A minibinder against Replication factor A protein 3

The target was Replication factor A protein 3 from Sistotremastrum, the small subunit of a complex that binds single-stranded DNA. All structures and all shifts in binding described here were computed, not measured.

Target sequence: MAQIEDVRINGKMMGEYVGKIARMVGKVNRVVDRSAVFTTSDGMTISVTLLPDAKITDTIVEFVGQVVNDTTLKMLAVYNMGDDEDLLSVVDQTVELIHKPQFSNMFY

Starting minibinder, 87 residues: QLNFLNFNLDDDPKKASILHLLFKSKYTEEEIKSKLKEGFEAEGGVDVEVTSERDEKNGVLIVKVTVTSKDDPSDVQVIYFIFALYQ

Folding the sequences together gives this model.
Amino acid sequence: MAQIEDVRINGKMMGEYVGKIARMVGKVNRVVDRSAVFTTSDGMTISVTLLPDAKITDTIVEFVGQVVNDTTLKMLAVYNMGDDEDLLSVVDQTVELIHKPQFSNMFY
Amino acid sequence: QLNFLNFNLDDDPKKASILHLLFKSKYTEEEIKSKLKEGFEAEGGVDVEVTSERDEKNGVLIVKVTVTSKDDPSDVQVIYFIFALYQ
């Protein structure tokens, strides 16, 4: 993987990261077959293609994955983050903050 | 009104680790602090203080950013960033 950068993004940023690896925090709404229906930190619904050994035990998770397009993430790893949905707005404000030009390259 | 992050954290550095947003940085501790100070100052109208603590037990650098409005010194926002010590 030539671009292993642990950058955190939200749903509206996905188009800028197609082909790259990113971290996305959000809510798992349901798992159907090998896909998760996932609400991003900024409230967008996307599909996450899961690995067979994905262990999703919490409502709020962080996926590490390759951005396939502006609505699909291909999972590489998942981290369970509890069930507190209020975390999503905190995460989204943090994602927006760290992407401001004055913080370039600091957090990724 | 300061509005960099819209959540309330106690001034307890150990509680800040519950944010779950562990960062990695190519910069040293002092570079991180300097860049955070400069980045928040770029918003204008604020005084910014940055302090840090190494938590060797948990392998993290806890960085506390205190942002105070120049127009209203009682308008203060404290923001924690947690960085991995080992990469």

The site combined a helical stretch of the target, bearing Val90, Gln93, Thr94, Leu97 and Ile98, with loop residues including Arg8 and the tail from Lys100 to Tyr108. In the starting model, binder loop residues lay along the helix and beside Arg8, while the binder's first helix and third strand met the target's hydrophobic Leu97, Phe103, Met106 and Phe107. Each candidate was made by one change to the best design so far.

D10N removed the charge from binder Asp10, a loop residue with no lasting target contact. Binding was examined, and the prediction was parity with the starting design, which was retained. Asn10 also stayed clear of the target, probably explaining the indifference, although binder Phe7 lost its contact with target Val90.

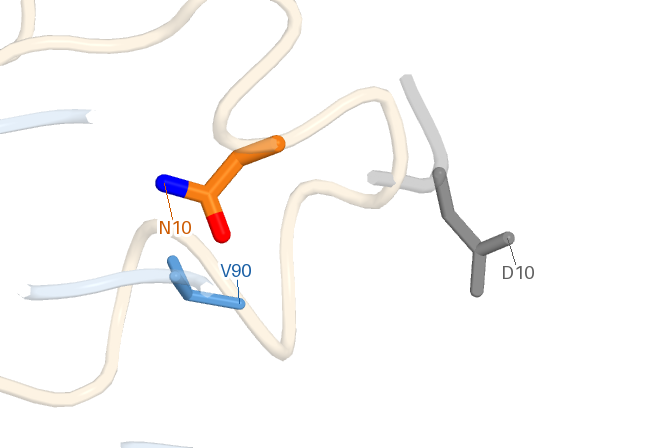
D10N near target Val90, with the old binder overlaid on the new pose, the old side chain gray, the new one orange and the target blue. Here and below, any dashes link polar atoms that lie close in one sampled model; some don't hold up in repeat predictions, and the text doesn't count them.

L21Q put an amide in place of binder Leu21, a loop residue resting against target Arg8. The predicted interaction was weakened, and the change was dropped. The variant could not be placed reliably on the target, but a nonpolar side chain may better suit the hydrocarbon stem of the arginine.

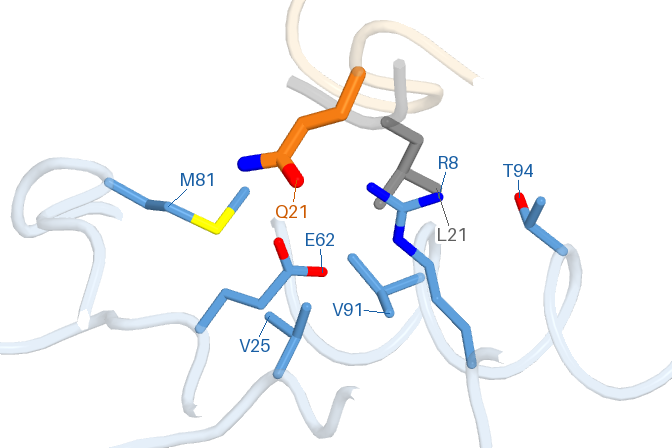
L21Q overlaid on the earlier pose, among target residues including Arg8, Val91 and Thr94.

F4D introduced an acid at binder Phe4, a loop residue that grazed target Gln93 and Leu97. Set against the starting design, the variant was indistinguishable in predicted binding and was not kept. Asp4 made no persistent contact, suggesting that the ring had contributed little.

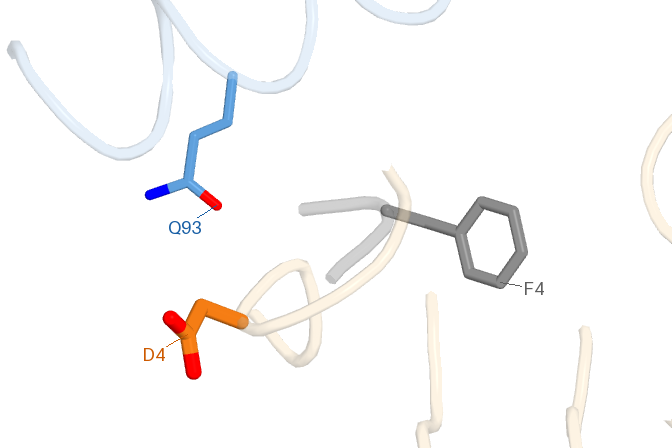
F4D near target Gln93, with the old binder overlaid on the new pose.

F23H gave a smaller, more polar ring to binder loop position 23, where phenylalanine lay against target Ile98 and Phe107. Computed binding came out level, so Phe23 stayed. His23 held only the Phe107 contact, while binder Phe7 gained packing and a backbone hydrogen bond with target Gln93. Histidine's flat ring may have done enough of the same work.

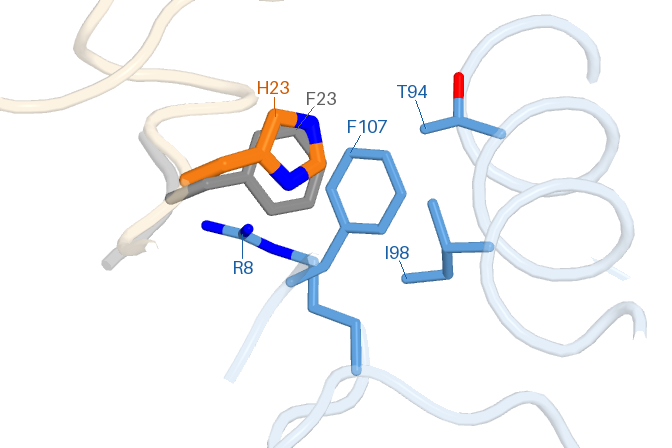
F23H with target Arg8, Thr94, Ile98 and Phe107.

F81Y added a hydroxyl to binder Phe81, which reached from the third strand to target Leu97 and Phe107. The modelled interaction was greatly weakened, and the candidate was discarded. No dependable pose emerged. Plausibly, this hydrophobic patch offered the hydroxyl neither room nor a hydrogen-bonding partner.

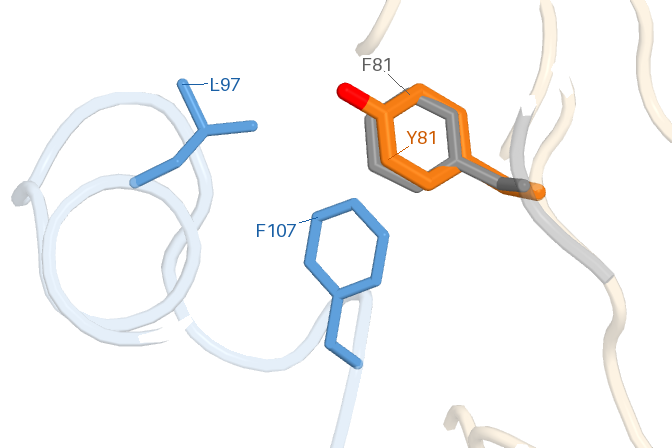
F81Y with target Leu97 and Phe107.

G39D placed an acid in the binder's first helix, where Gly39 lightly touched target Gln102 and Phe103. Predicted binding was far inferior to that of the starting design, and glycine remained. The bound arrangement was uncertain, but aspartate may have crowded a close approach or forced a charge against the aromatic ring.

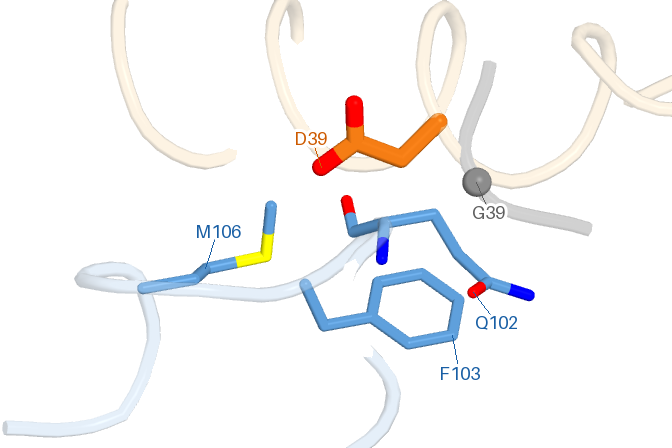
G39D with target Gln102, Phe103 and Met106.

L5E replaced binder Leu5, a loop residue lying against target Gln93 and Thr94, with glutamate. The computed result was parity in binding, and the change was not adopted. Glu5 found no stable contact and the binder shifted on the target, so the leucine's packing appeared dispensable.

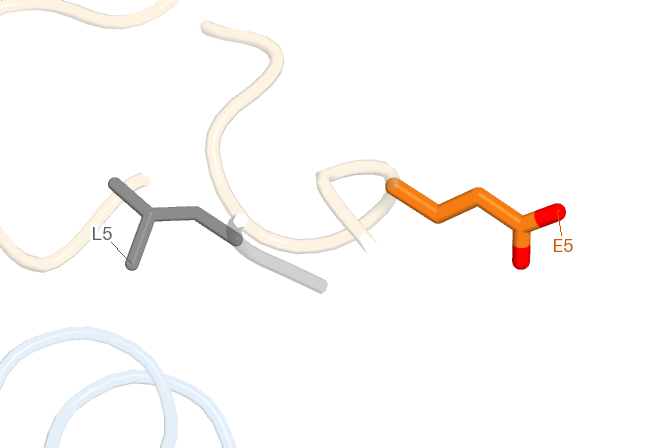
L5E with the old binder overlaid on the new pose and no target residue near enough to draw.

S25D brought a negative charge to binder Ser25, a loop residue that brushed target Met106. The interaction was predicted to be much weaker, and serine was retained. With no trustworthy pose, the cause remained open, although a carboxylate would be costly to strip of water beside a nonpolar methionine.

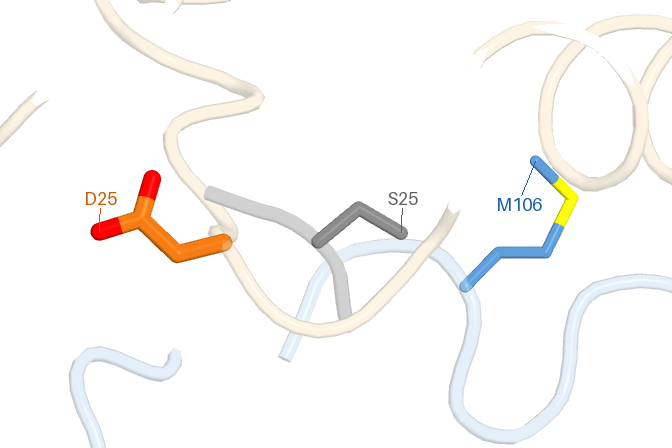
S25D overlaid on the earlier pose, beside target Met106.

F23G removed the binder loop side chain that met target Ile98 and Phe107. Compared with the starting design, the variant was inferior in computed binding and was set aside. Gly23 had no lasting contact, the pose moved, and binder Leu21 came away from target Arg8. Since histidine had been tolerated, a ring here probably helped to seat the loop.

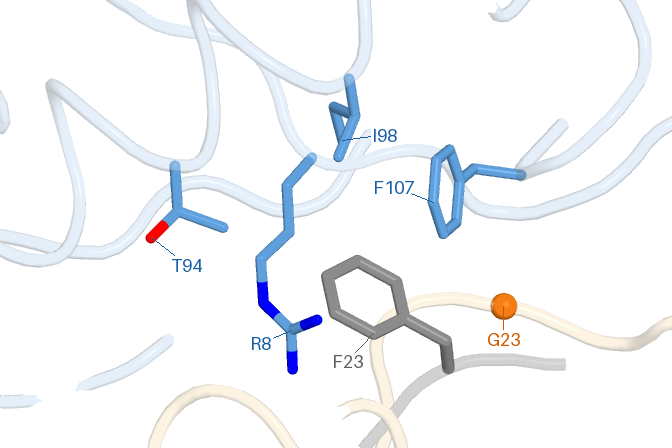
F23G with target Arg8, Thr94, Ile98 and Phe107.

F4Y added a hydroxyl to the binder loop ring that skimmed target Gln93 and Leu97. Predicted binding was on a par with the starting design, which stayed in place. Tyr4 only grazed Gln93. Together with the aspartate result, this suggested a permissive position at the rim of the interface.

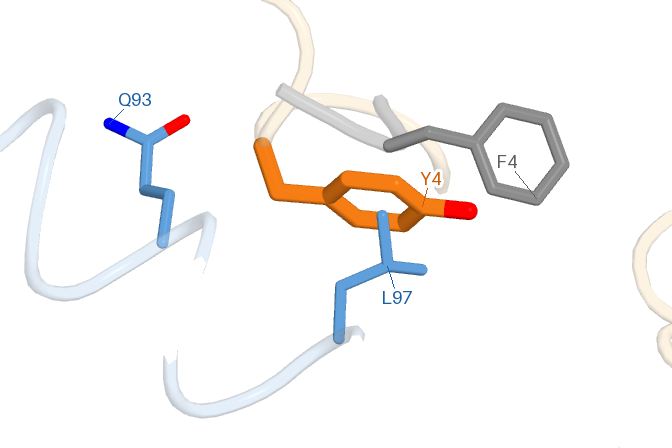
F4Y with target Gln93 and Leu97.

A42Y enlarged binder Ala42, a residue of the first helix that just reached target Gln102. The predicted interaction was greatly strengthened, and this candidate became the best design so far. Tyr42 packed against Gln102. Elsewhere, binder His20 met target Leu87, binder Phe23 met target Thr94, and the backbones of binder Lys24 and target Tyr108 formed a hydrogen bond. The ring probably offered glutamine a broad face that a methyl group could not, and may have settled the wider interface.

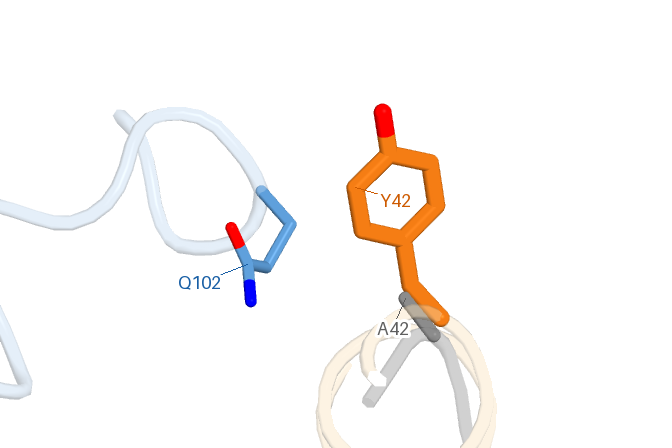
A42Y with target Gln102.

F7N, made on the A42Y design, replaced binder Phe7, a loop residue that now covered target Val90 and shared a backbone hydrogen bond with target Gln93. Modelled binding was inferior, and Phe7 was kept. Asn7 scarcely reached Val90. Binder Leu5 gained packing against target Val90 and Thr94, but the new His20 and Lys24 contacts disappeared, as did a backbone hydrogen bond from binder Gly39 to target Gln102. The ring seemed to steady more than its own surroundings.

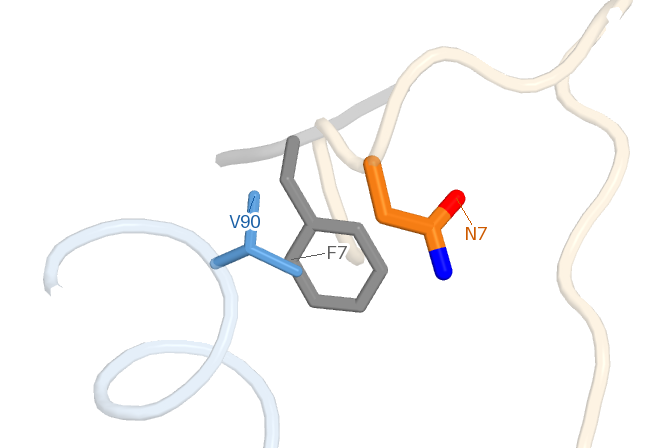
F7N near target Val90, with the old binder overlaid on the new pose.

F81L exchanged the binder's third-strand ring, seated against target Leu97 and Phe107, for a smaller aliphatic group. The prediction was a large loss of binding, and the change was rejected. Leu81 still touched both residues, but binder Leu36 lost target Phe107 and binder His20 lost target Leu87. As tyrosine had also fared badly, the patch apparently required both the shape and the nonpolar character of phenylalanine.

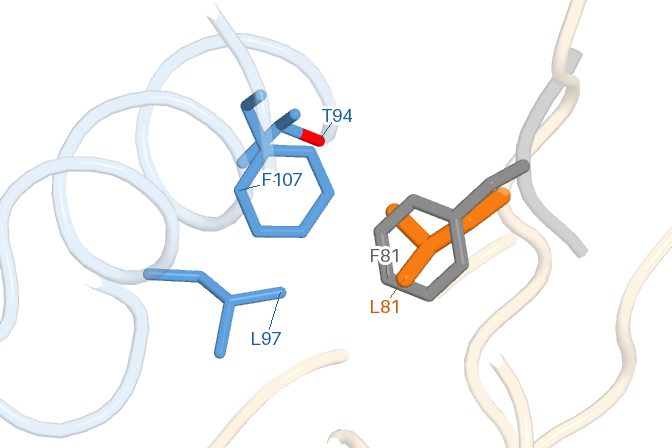
F81L with target Thr94, Leu97 and Phe107.

K35Y put an aromatic ring in the binder's first helix, where Lys35 lay alongside target Met106. The computed interaction was sharply weakened, so lysine stayed. Tyr35 still packed against Met106, and the contacts did not explain the loss. Lysine's charge or flexibility may have mattered.

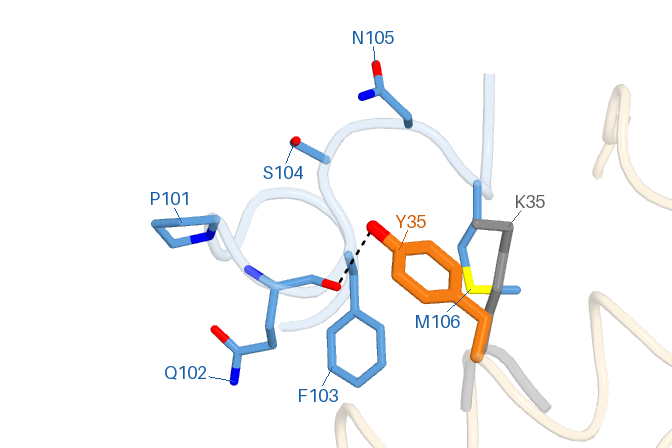
K35Y with the target stretch from Pro101 to Met106.

I18P introduced proline at binder Ile18, a loop residue resting on target Thr94. Set against the best design so far, the variant was superior in predicted binding, and I18P was carried forward with A42Y. Pro18 kept the Thr94 contact, so the contacts alone gave no reason for the gain. Proline restricts the backbone and may have favored the loop's bound shape.

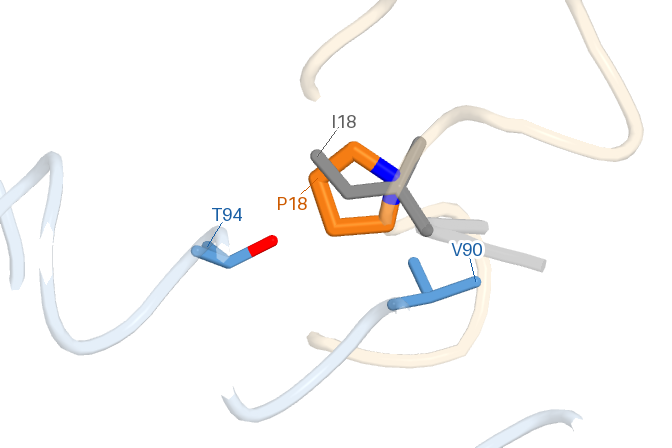
I18P with target Val90 and Thr94.

K26E, made on the I18P+A42Y design, reversed the charge of binder Lys26, a loop residue leaning on target Asn105. The computed result was a large loss of binding, and the change was dropped. Glu26 held no steady contact. Lost packing was one likely cause, and repulsion from the target's terminal carboxylate at Tyr108 was another possibility.

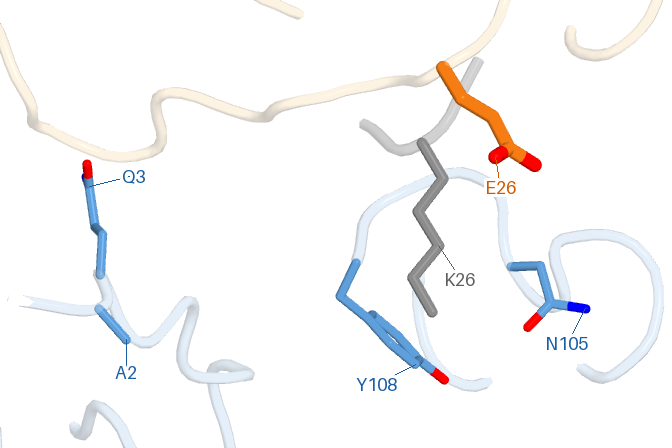
K26E with target Ala2, Gln3, Asn105 and Tyr108.

Y27I substituted a branched side chain for binder Tyr27, a loop residue spanning target Asn105 and Met106. The predicted interaction was greatly weakened, and tyrosine was retained. Ile27 reached only Met106, and binder Tyr42 no longer packed against target Gln102. The longer, flatter ring probably helped to hold the target's tail in position.

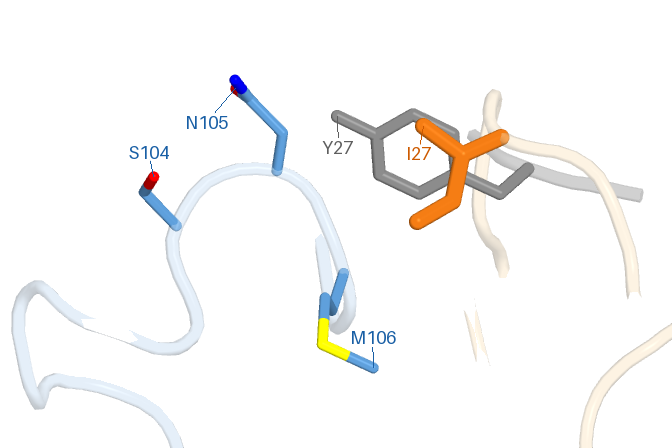
Y27I with target Ser104, Asn105 and Met106.

K24F placed a hydrophobic ring at binder Lys24, the loop residue whose backbone bonded to that of target Tyr108. Against the best design so far, modelled binding was far inferior, and the candidate was discarded. Phe24 packed against target Ile4 and lacked the backbone bond. Although binder Phe7 gained a backbone hydrogen bond to target Gln93, target Met106 lost both its hydrogen bond from binder Ser25 and its packing with binder Tyr27. The new contact may have drawn the loop out of register.

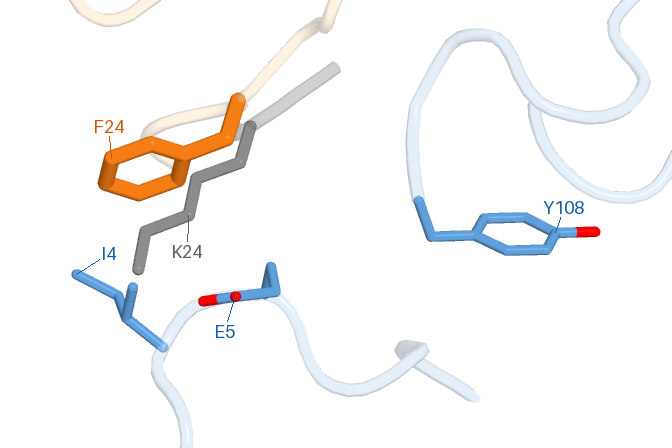
K24F with target Ile4, Glu5 and Tyr108.

The best design overall was I18P+A42Y, which had a confidently modelled interface and was predicted to bind far better than the starting design.

Final sequence: QLNFLNFNLDDDPKKASPLHLLFKSKYTEEEIKSKLKEGFEYEGGVDVEVTSERDEKNGVLIVKVTVTSKDDPSDVQVIYFIFALYQ

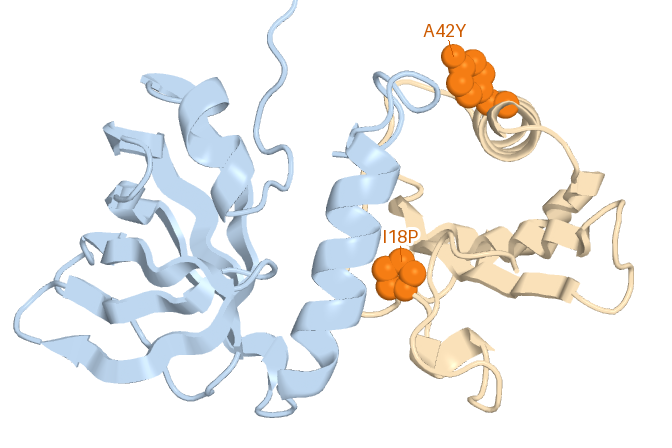
The whole final complex, with the target pale blue, the binder pale orange and the side chains changed by I18P+A42Y as orange spheres.

The predictions favored a binder that covered the target's Leu97, Phe103, Met106 and Phe107 with closely fitting nonpolar groups. Binder Leu36, Phe40, Phe81 and Phe83 supplied these, although only Phe81 was varied, and it accepted neither tyrosine nor leucine. In the binder's first helix, the preferred residues were lysine at 35, glycine at 39 and tyrosine at 42, facing target Gln102. The untested binder Glu43 added a salt bridge to target Lys100.

In the binder's loops, the predictions favored hydrophobic side chains at 7 and 21, proline at 18, a ring at 23, and Lys24, Ser25, Lys26 and Tyr27 left intact along the target's tail. Binder positions 4, 5 and 10 tolerated the changes tried. The models argued against acids at binder positions 25, 26 and 39, amides at 7 and 21, and aromatic replacements for the lysines at 24 and 35. Added bulk improved predicted binding where a small side chain could grow into a fuller contact, as at 42, while the backbone pairing and packing along the target's tail appeared best left undisturbed.